Biochemist: Let's start with the two chains. The target is OsmC, an osmotically inducible protein from an archaeon.

Target sequence: MTQIVEWLHGSKAVTRNRKSQELHIDWDDGPSPVEMLIQSAGACSLADVVIGLKDRVFSKAWVEIEAERHDGTPRYVTSLHFHFYVRGEVPIKLLERLVEKAFEKYCSVTHSLRKDMHLTWESSVIN

Starting binder, a minibinder of 81 residues: NEEARRDKARKLGVLAGEIRELEAMIDNVDSPNVAEWRERLREARAIYQAVEAEEDEDDIDDLMIEAFHLIHDVVQQIRNQ

Folding the sequences together gives this model.
Amino acid sequence: MTQIVEWLHGSKAVTRNRKSQELHIDWDDGPSPVEMLIQSAGACSLADVVIGLKDRVFSKAWVEIEAERHDGTPRYVTSLHFHFYVRGEVPIKLLERLVEKAFEKYCSVTHSLRKDMHLTWESSVIN
Amino acid sequence: NEEARRDKARKLGVLAGEIRELEAMIDNVDSPNVAEWRERLREARAIYQAVEAEEDEDDIDDLMIEAFHLIHDVVQQIRNQ
């Protein structure tokens, strides 16, 4: 499956998938490629949580991610810590289980990361 | 207990609705993949029956998560063809 990333000028680029859907990048004045990798891990794992909450009512869901990077070149990501939040009537035990299932089975992005990357997570339910 | 039985009935209702919606989507698409999608629909129905038979709340939740992911995957395939 072909993906295109095309440099436009300066620090600006555009991506296109098979369906011609685009992302616009400015790697100097927007999310960096490393940040987009981290955001992709967040988007994938958060989507898995939301899918699993189909039978629940909630008003908001998000994830905050802290990253550590190698202290040399290249500065690859060595660890990610995910903090999932859901606002609504969702049992914390269910949220914790959904997050665990995402990292164990369903999140294709985190399963595509370096095998030795250290992944940790925690969860909060907010009313 | 009664609370657990009511919660299970609620979950089964949600899953039945999801299965019904998936079946309708499959019925309204013309694709060489329809046979594969009907097999996935049968798998979703088998999970529904497994939930009916299961009494452990954690195992019920695991089955529901599996079903929601299975259904979501098929819906995305139909929308992306």
């Amino acid at each position: 499956m072909t993906q295109i990333v095309e440099w436009l000028h300066g620090s600006k680029a555009v991506t296109r998938n098979r369906k011609s859907q685009e992302l616009h990048i400015d790697w100097d004045d927007g999310p960096s490629p490393v940040e987009m990798l981290i955001q992709s891990a967040g988007a994938c794992s958060l989507a898995d949580v939301v899918i699993g909450l189909k039978d629940r009512v909630f008003s908001k869901a998000w994830v905050e991610i802290e990253a550590e990077r190698h202290d040399g070149t290249p500065r690859y990501v060595t660890s990610l810590h995910f903090h999932f939040y859901v606002r609504g009537e969702v049992p914390i035990k269910l949220l914790e289980r959904l997050v665990e299932k995402a990292f164990e089975k369903y999140c294709s992005v985190t399963h595509s990361l370096r095998k030795d990357m250290h992944l940790t997570w925690e969860s909060s339910v907010i009313n | 207990n009664e609370e657990a039985r009511r919660d299970k009935a609620r979950k089964l209702g949600v899953l039945a609705g999801e299965i019904r919606e998936l079946e309708a989507m499959i019925d309204n698409v013309d694709s060489p993949n329809v046979a594969e999608w009907r097999e996935r629909l049968r798998e979703a129905r088998a999970i529904y029956q497994a939930v009916e038979a299961e009494e452990d709340e954690d195992d019920i939740d695991d089955l529901m998560i599996e079903a929601f992911h299975l259904i979501h995957d098929v819906v995305q395939q139909i929308r992306n063809q």

Where do they meet?

Structural biologist: Two of the binder's helices, 1 and 3, do the work. Helix 1 lies over a target loop containing Lys54, Asp55 and Arg56. Helix 3 runs past Asp48, Ile51 and Gly52 on one target helix and Leu94, Arg97, Leu98 and Lys101 on another, with Tyr106 nearby. At its far end, binder Asn80 hydrogen-bonds to the target's Lys19. So the site has a greasy patch, many positive charges and one prominent negative one, Asp55. Nothing here was tested at the bench: the structures and the effects on binding are all model predictions.

Biochemist: Start with helix 1. The mutation is arginine 10 to isoleucine. How does that design fare?

Structural biologist: It is a predicted loss, so the starting binder stays the working design. Arg10 forms a salt bridge with the target's Asp55 and a hydrogen bond to its backbone, though it also sits near the like-charged Arg56. Ile10 has no steady contact with the target. Binder Lys11 picks up a salt bridge with Asp55, but that doesn't appear to compensate. The likely reason is that isoleucine has no charge to offer an aspartate.

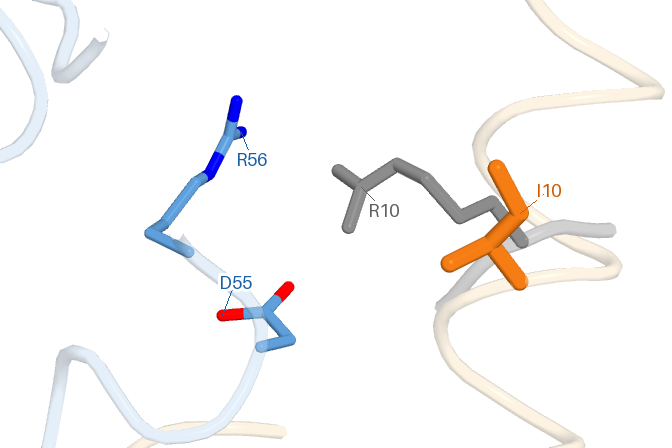
Arginine 10 to isoleucine, with the old side chain in gray, the new one in orange and the target's Asp55 and Arg56 in blue. Throughout, dashed lines are the polar contacts of just the one model drawn; the discussion ignores those that don't recur across predictions.

Biochemist: Now three mutations on helix 3 together: aspartate 62 to glutamate, phenylalanine 68 to valine and arginine 79 to glutamate.

Structural biologist: By the model, this design is less likely to bind, and none of the three is kept. Glu62 keeps the salt bridges that Asp62 makes with the target's Arg97 and Lys101. Residue 79 goes from a marginal contact with Lys19 to a hydrogen bond from its own backbone. The visible shrinkage is at 68: Phe68 covers Ile51, Gly52, Lys54 and Asp55, while Val68 reaches only Ile51. Lost coverage may be the cause, but three changes at once can't settle it.

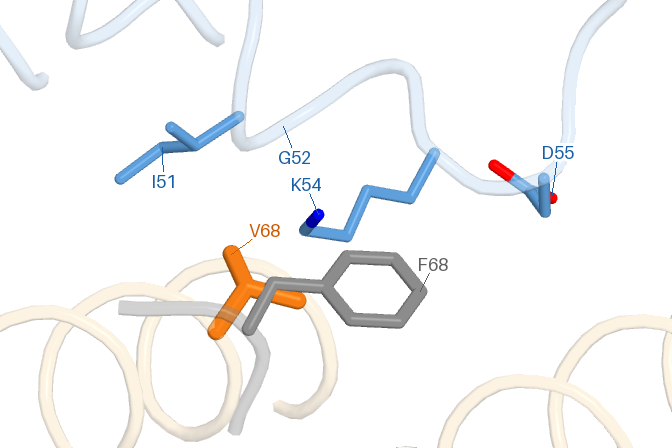
Phenylalanine 68 to valine, beside the target's Ile51, Gly52, Lys54 and Asp55.

Biochemist: Another triple: lysine 11 to tyrosine, phenylalanine 68 to alanine and histidine 72 to tyrosine. What happens?

Structural biologist: Affinity is expected to fall sharply, and the working design is unchanged. Tyr11 does find contacts, lying against the target's Asp55 and hydrogen-bonding to Arg56, where Lys11 merely sat near Arg56. Tyr72 still touches Ile51, as His72 does. Ala68, however, keeps only Ile51 out of the four residues Phe68 covers. The small alanine probably leaves the greasy patch underfilled, though the blame can't be assigned to one mutation.

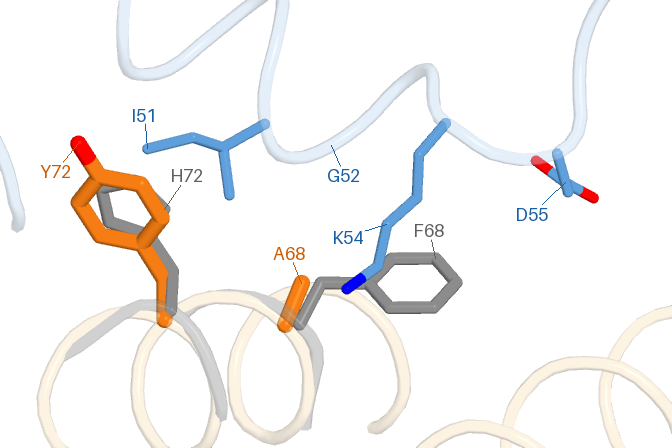
Phenylalanine 68 to alanine and histidine 72 to tyrosine, near the target's Ile51, Gly52, Lys54 and Asp55.

Biochemist: Back to position 11 by itself: lysine 11 to arginine.

Structural biologist: That is a predicted gain, and this becomes the working design. Lys11 has only an awkward neighbor of like charge, the target's Arg56. Arg11 is still near it, but now lies against Asp55 and forms a salt bridge with it. Arginine's larger charged group probably suits this spot better. The surroundings shift too: binder Asp7 pairs with Arg56, His69 hydrogen-bonds to the backbone of Asp48, and Arg10 gives up its salt bridge with Asp55 while keeping its backbone hydrogen bond.

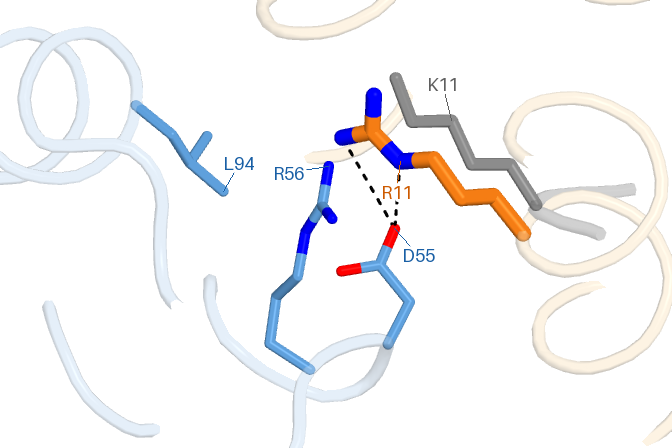
Lysine 11 to arginine, with the target's Asp55, Arg56 and Leu94.

Biochemist: With Arg11 in place, try phenylalanine 68 to valine as a single mutation.

Structural biologist: It is expected to hurt, so Phe68 stays. Again the phenylalanine touches the target's Ile51, Gly52, Lys54 and Asp55, and the valine only Ile51. His69 also loses its hydrogen bond to the backbone of Asp48. With no other mutation present, the loss belongs to this one, and the simplest reading is that valine is too small here.

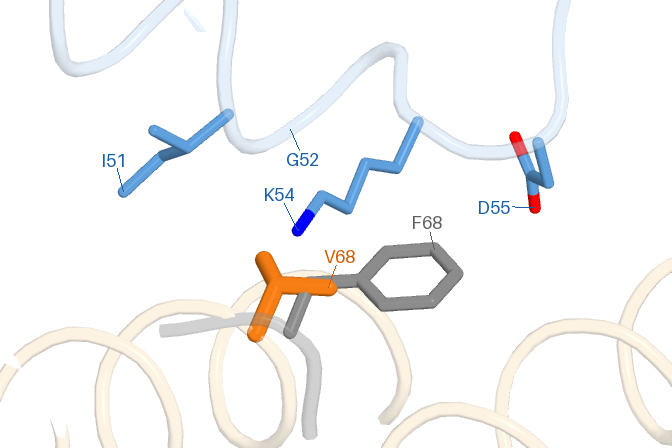
Phenylalanine 68 to valine as a single mutation, with the target's Ile51, Gly52, Lys54 and Asp55.

Biochemist: How much does the charge at 11 matter? Take arginine 11 to glutamine.

Structural biologist: The model predicts weaker binding, and Arg11 is retained. Gln11 still hydrogen-bonds to the target's Asp55, but the salt bridge and the packing against it are gone. Val14 also loses its contact with Lys54. Binder Asp61 gains a salt bridge with Arg56, without rescuing the design. Presumably a neutral side chain is a poorer partner for Asp55 than a positive one.

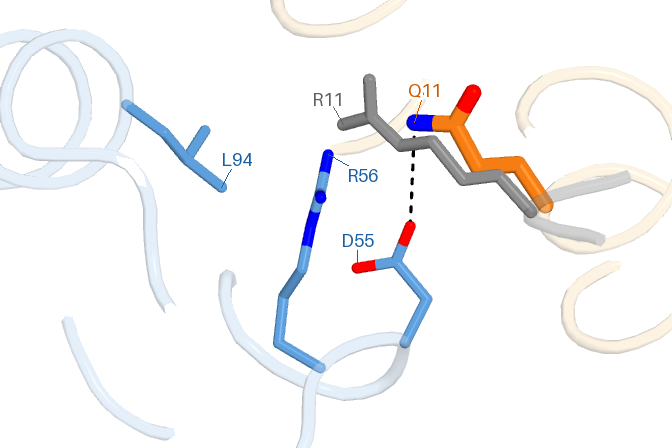
Arginine 11 to glutamine, with the target's Asp55, Arg56 and Leu94.

Biochemist: One turn or so further along helix 1, glutamate 18 to aspartate. Does the shorter acid matter?

Structural biologist: Hardly: predicted binding is about the same, and the working design keeps Glu18. The glutamate lies against the target's Lys54, and the aspartate forms a salt bridge with that same lysine. Both carry a negative charge beside a positive one, which may be why the swap is neutral.

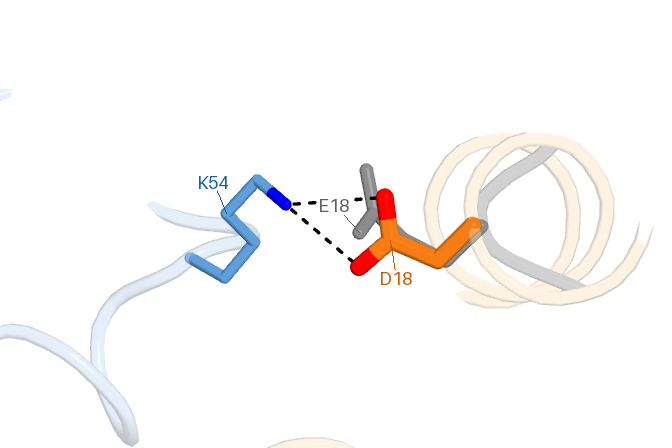
Glutamate 18 to aspartate, beside the target's Lys54.

Biochemist: Then combine that aspartate with two others: arginine 10 to tyrosine, glutamate 18 to aspartate and aspartate 62 to glutamine.

Structural biologist: No real change is predicted, and the set isn't adopted. Arg10's hydrogen bond to the backbone of the target's Asp55 is replaced by Tyr10 lying against that residue. Asp18 pairs with Lys54 as before. Asp62 gives up a salt bridge with Arg97, and Gln62 makes only marginal contact with Lys101. Meanwhile Asp58 swaps its salt bridge with Lys93 for one with Arg97. Gains and losses may offset each other, but the set can't show how.

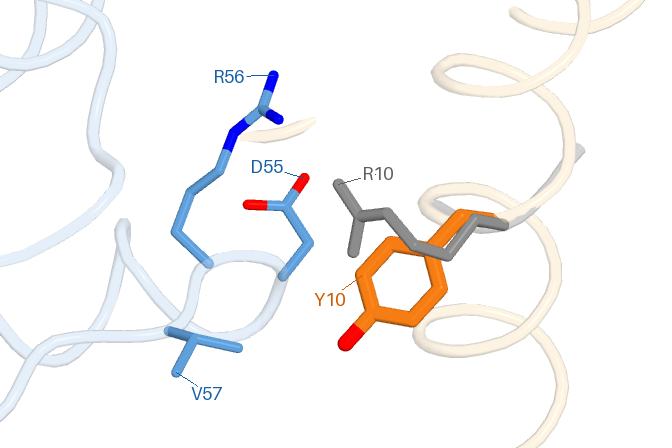
Arginine 10 to tyrosine, with the target's Asp55, Arg56 and Val57.

Biochemist: Position 11 again, this time with grease: arginine 11 to isoleucine.

Structural biologist: This design is less likely to bind, by the model, so Arg11 remains. Ile11 still lies against the target's Asp55, but the salt bridge is gone. Moving away from the like-charged Arg56 doesn't make up for it. As with glutamine, the missing positive charge is the likeliest explanation.

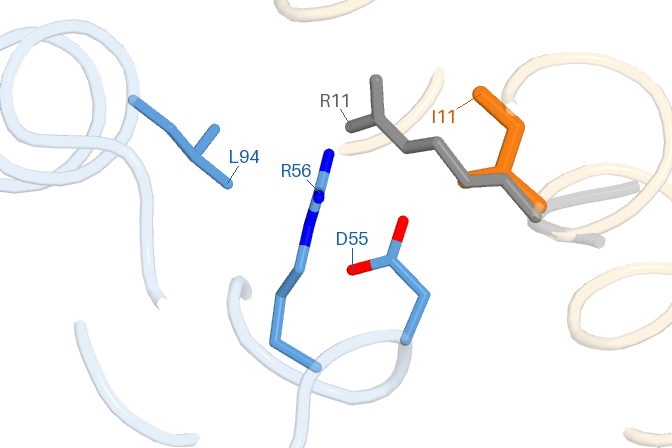
Arginine 11 to isoleucine, with the target's Asp55, Arg56 and Leu94.

Biochemist: On helix 3, histidine 69 to phenylalanine.

Structural biologist: Predicted affinity is essentially unchanged, and His69 stays. The histidine touches the target's Asp48, Ile51 and Tyr106 and hydrogen-bonds to the backbone of Asp48. Phe69 loses that hydrogen bond but keeps all three neighbors and adds Leu98. The extra greasy contact may roughly pay for the lost polar one.

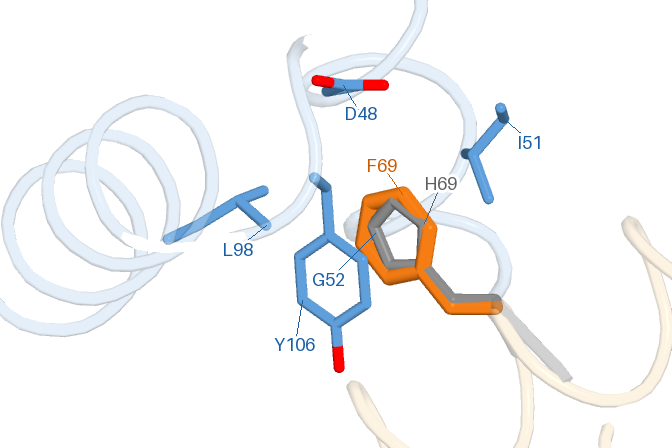
Histidine 69 to phenylalanine, among the target's Asp48, Ile51, Gly52, Leu98 and Tyr106.

Biochemist: Three at the edges: aspartate 7 to glutamine, arginine 79 to methionine and asparagine 80 to threonine.

Structural biologist: Together they are expected to reduce affinity, so none is carried forward. Asp7 has a salt bridge with the target's Arg56, while Gln7 makes no steady contact. Asn80's hydrogen bond to Lys19 gives way to one from Thr80's backbone to Arg18, and Met79's backbone now bonds to Lys19. Losing the charge pair at 7 is a plausible contributor, but the three aren't separated.

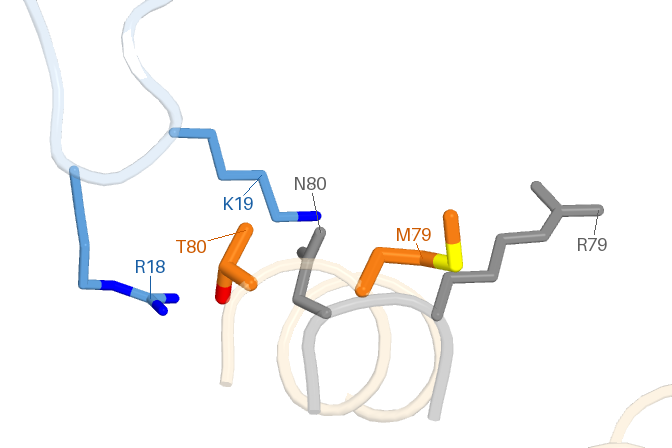
Asparagine 80 to threonine and arginine 79 to methionine, near the target's Arg18 and Lys19.

Biochemist: Aspartate 61 sits near the target's Leu94. What about aspartate 61 to phenylalanine?

Structural biologist: A predicted loss, and Asp61 is kept. On contacts alone that is surprising: Asp61 touches only Leu94, while Phe61 reaches Pro91, Lys93 and Leu94. But the mutation removes a negative charge from a region rich in positive ones, which may outweigh the added packing. The salt bridge between Arg11 and Asp55 also disappears in this model.

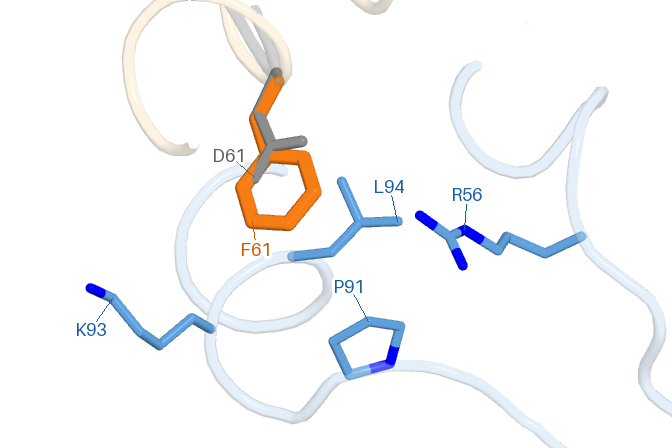
Aspartate 61 to phenylalanine, with the target's Arg56, Pro91, Lys93 and Leu94.

Biochemist: Another set of three: arginine 10 to lysine, aspartate 58 to glutamate and aspartate 62 to asparagine.

Structural biologist: This one is expected to enhance affinity, and all three mutations enter the working design. Yet Lys10 makes no steady contact, where Arg10 bonded to the backbone of the target's Asp55. Glu58 trades Asp58's salt bridge with Lys93 for packing against Arg97. Asn62 gives up a salt bridge with Arg97 and lies against Lys101. Elsewhere, Asp61 gains a salt bridge with Arg97, and Arg11 now touches Arg56. Perhaps less crowding of acids around Arg97 helps, but the set doesn't say which mutation matters.

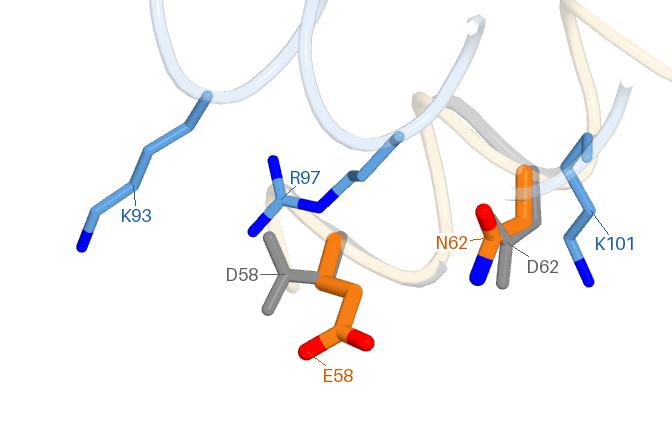
Aspartate 62 to asparagine and aspartate 58 to glutamate, with the target's Lys93, Arg97 and Lys101.

Biochemist: Then isolate one of them, in this new background: glutamate 58 back to aspartate.

Structural biologist: It is predicted to bind less well, so Glu58 stays. The contacts don't explain this. Asp58 forms salt bridges with the target's Lys93 and Arg97 and still touches Arg97, whereas Glu58 only packs there. Asn62 even gains a hydrogen bond to Arg97. On the other side, Ile65 loses its contact with Lys101. What we can say is that glutamate is favored over aspartate at 58 in this background.

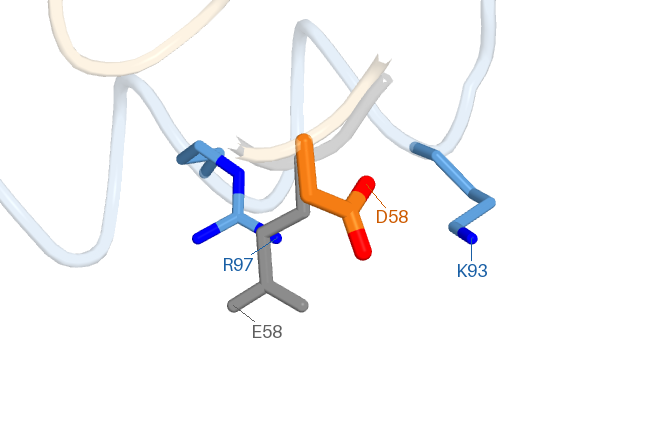
Glutamate 58 to aspartate, with the target's Lys93 and Arg97.

Biochemist: Now glutamate 18 to glutamine, phenylalanine 68 to serine and histidine 69 to isoleucine, all together.

Structural biologist: A large predicted loss, and the working design stands. The model can't place this binder on the target with any confidence, so there are no new contacts to interpret. What is at stake is clear from the old ones: Glu18 on Lys54, Phe68 across Ile51, Gly52, Lys54 and Asp55, and His69 among Asp48, Ile51 and Tyr106. Putting a small polar serine in place of Phe68 is a likely contributor, though not a proven one.

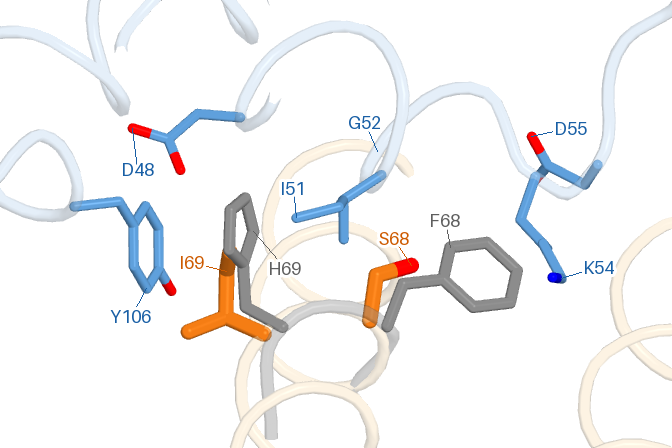
Histidine 69 to isoleucine and phenylalanine 68 to serine, laid onto the earlier design's pose, with the target's Asp48, Ile51, Gly52, Lys54, Asp55 and Tyr106.

Biochemist: And the opposite direction in size, phenylalanine 68 to tryptophan?

Structural biologist: The model predicts tighter binding, and Trp68 is taken up. It keeps all of Phe68's neighbors, the target's Ile51, Gly52, Lys54 and Asp55, and adds a hydrogen bond to Asp55. Val14's contact with Lys54 and His69's hydrogen bond to the backbone of Asp48 are lost, evidently at an affordable price. A larger aromatic that can also hydrogen-bond seems to suit this mixed patch.

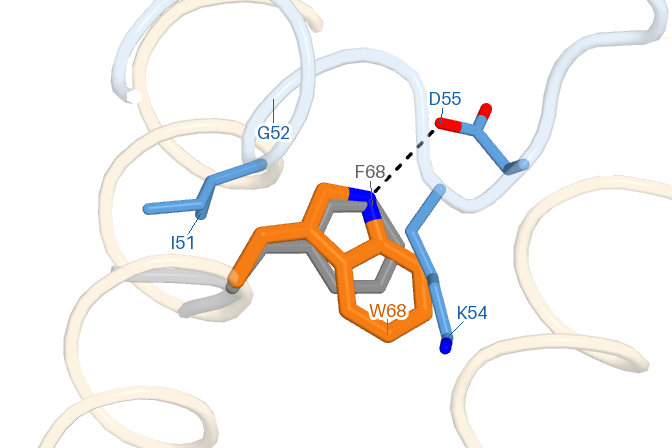
Phenylalanine 68 to tryptophan, with the target's Ile51, Gly52, Lys54 and Asp55.

Biochemist: So which design comes out best overall?

Structural biologist: This last one, with a large predicted gain over the starting binder. It carries Lys10, Arg11, Glu58, Asn62 and Trp68.

Final binder: NEEARRDKAKRLGVLAGEIRELEAMIDNVDSPNVAEWRERLREARAIYQAVEAEEDEEDIDNLMIEAWHLIHDVVQQIRNQ

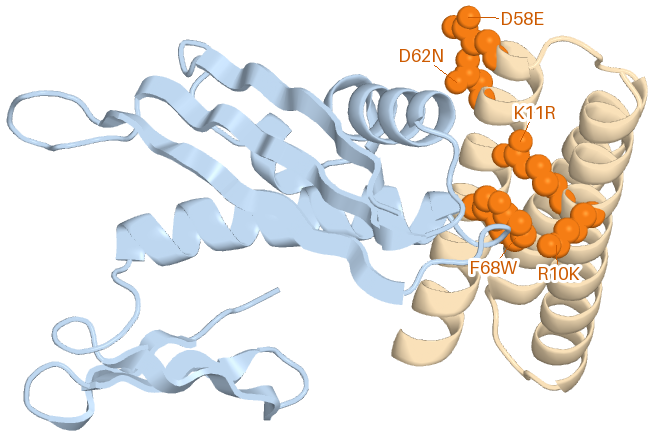
The whole final complex, with the target in pale blue, the binder in pale orange and the side chains that differ from the start as orange spheres.

Biochemist: What does this target want from a binder, then?

Structural biologist: The predictions favor a large aromatic at 68, over Ile51, Gly52, Lys54 and Asp55. Tryptophan ranks above phenylalanine, and valine falls below it; alanine and serine appear only in sets that do much worse. At 11 they favor arginine, facing Asp55: lysine, glutamine and isoleucine all rank lower, so both the positive charge and the kind of side chain seem to count.

Along Leu94 and Arg97, keep the acid at 61 rather than a phenylalanine, and prefer glutamate to aspartate at 58, even though the contacts don't say why. At 62, asparagine belongs to a favorable set, but its own share is unknown.

Some positions are more forgiving. At 18, either acid serves beside Lys54. At 69, histidine and phenylalanine come out level. Position 10 is less clear: isoleucine hurts in the starting binder, yet tyrosine and lysine are tolerated within later sets. Asp7, opposite Arg56, and Asn80, near Lys19, are sensibly left alone, since changing them together with 79 is unfavorable.

What to avoid is shrinking the side chain at 68, or giving up the positive charge at 11 or the negative one at 61. And don't simply count contacts: phenylalanine at 61 and aspartate at 58 both gain some, and both are predicted to bind less well.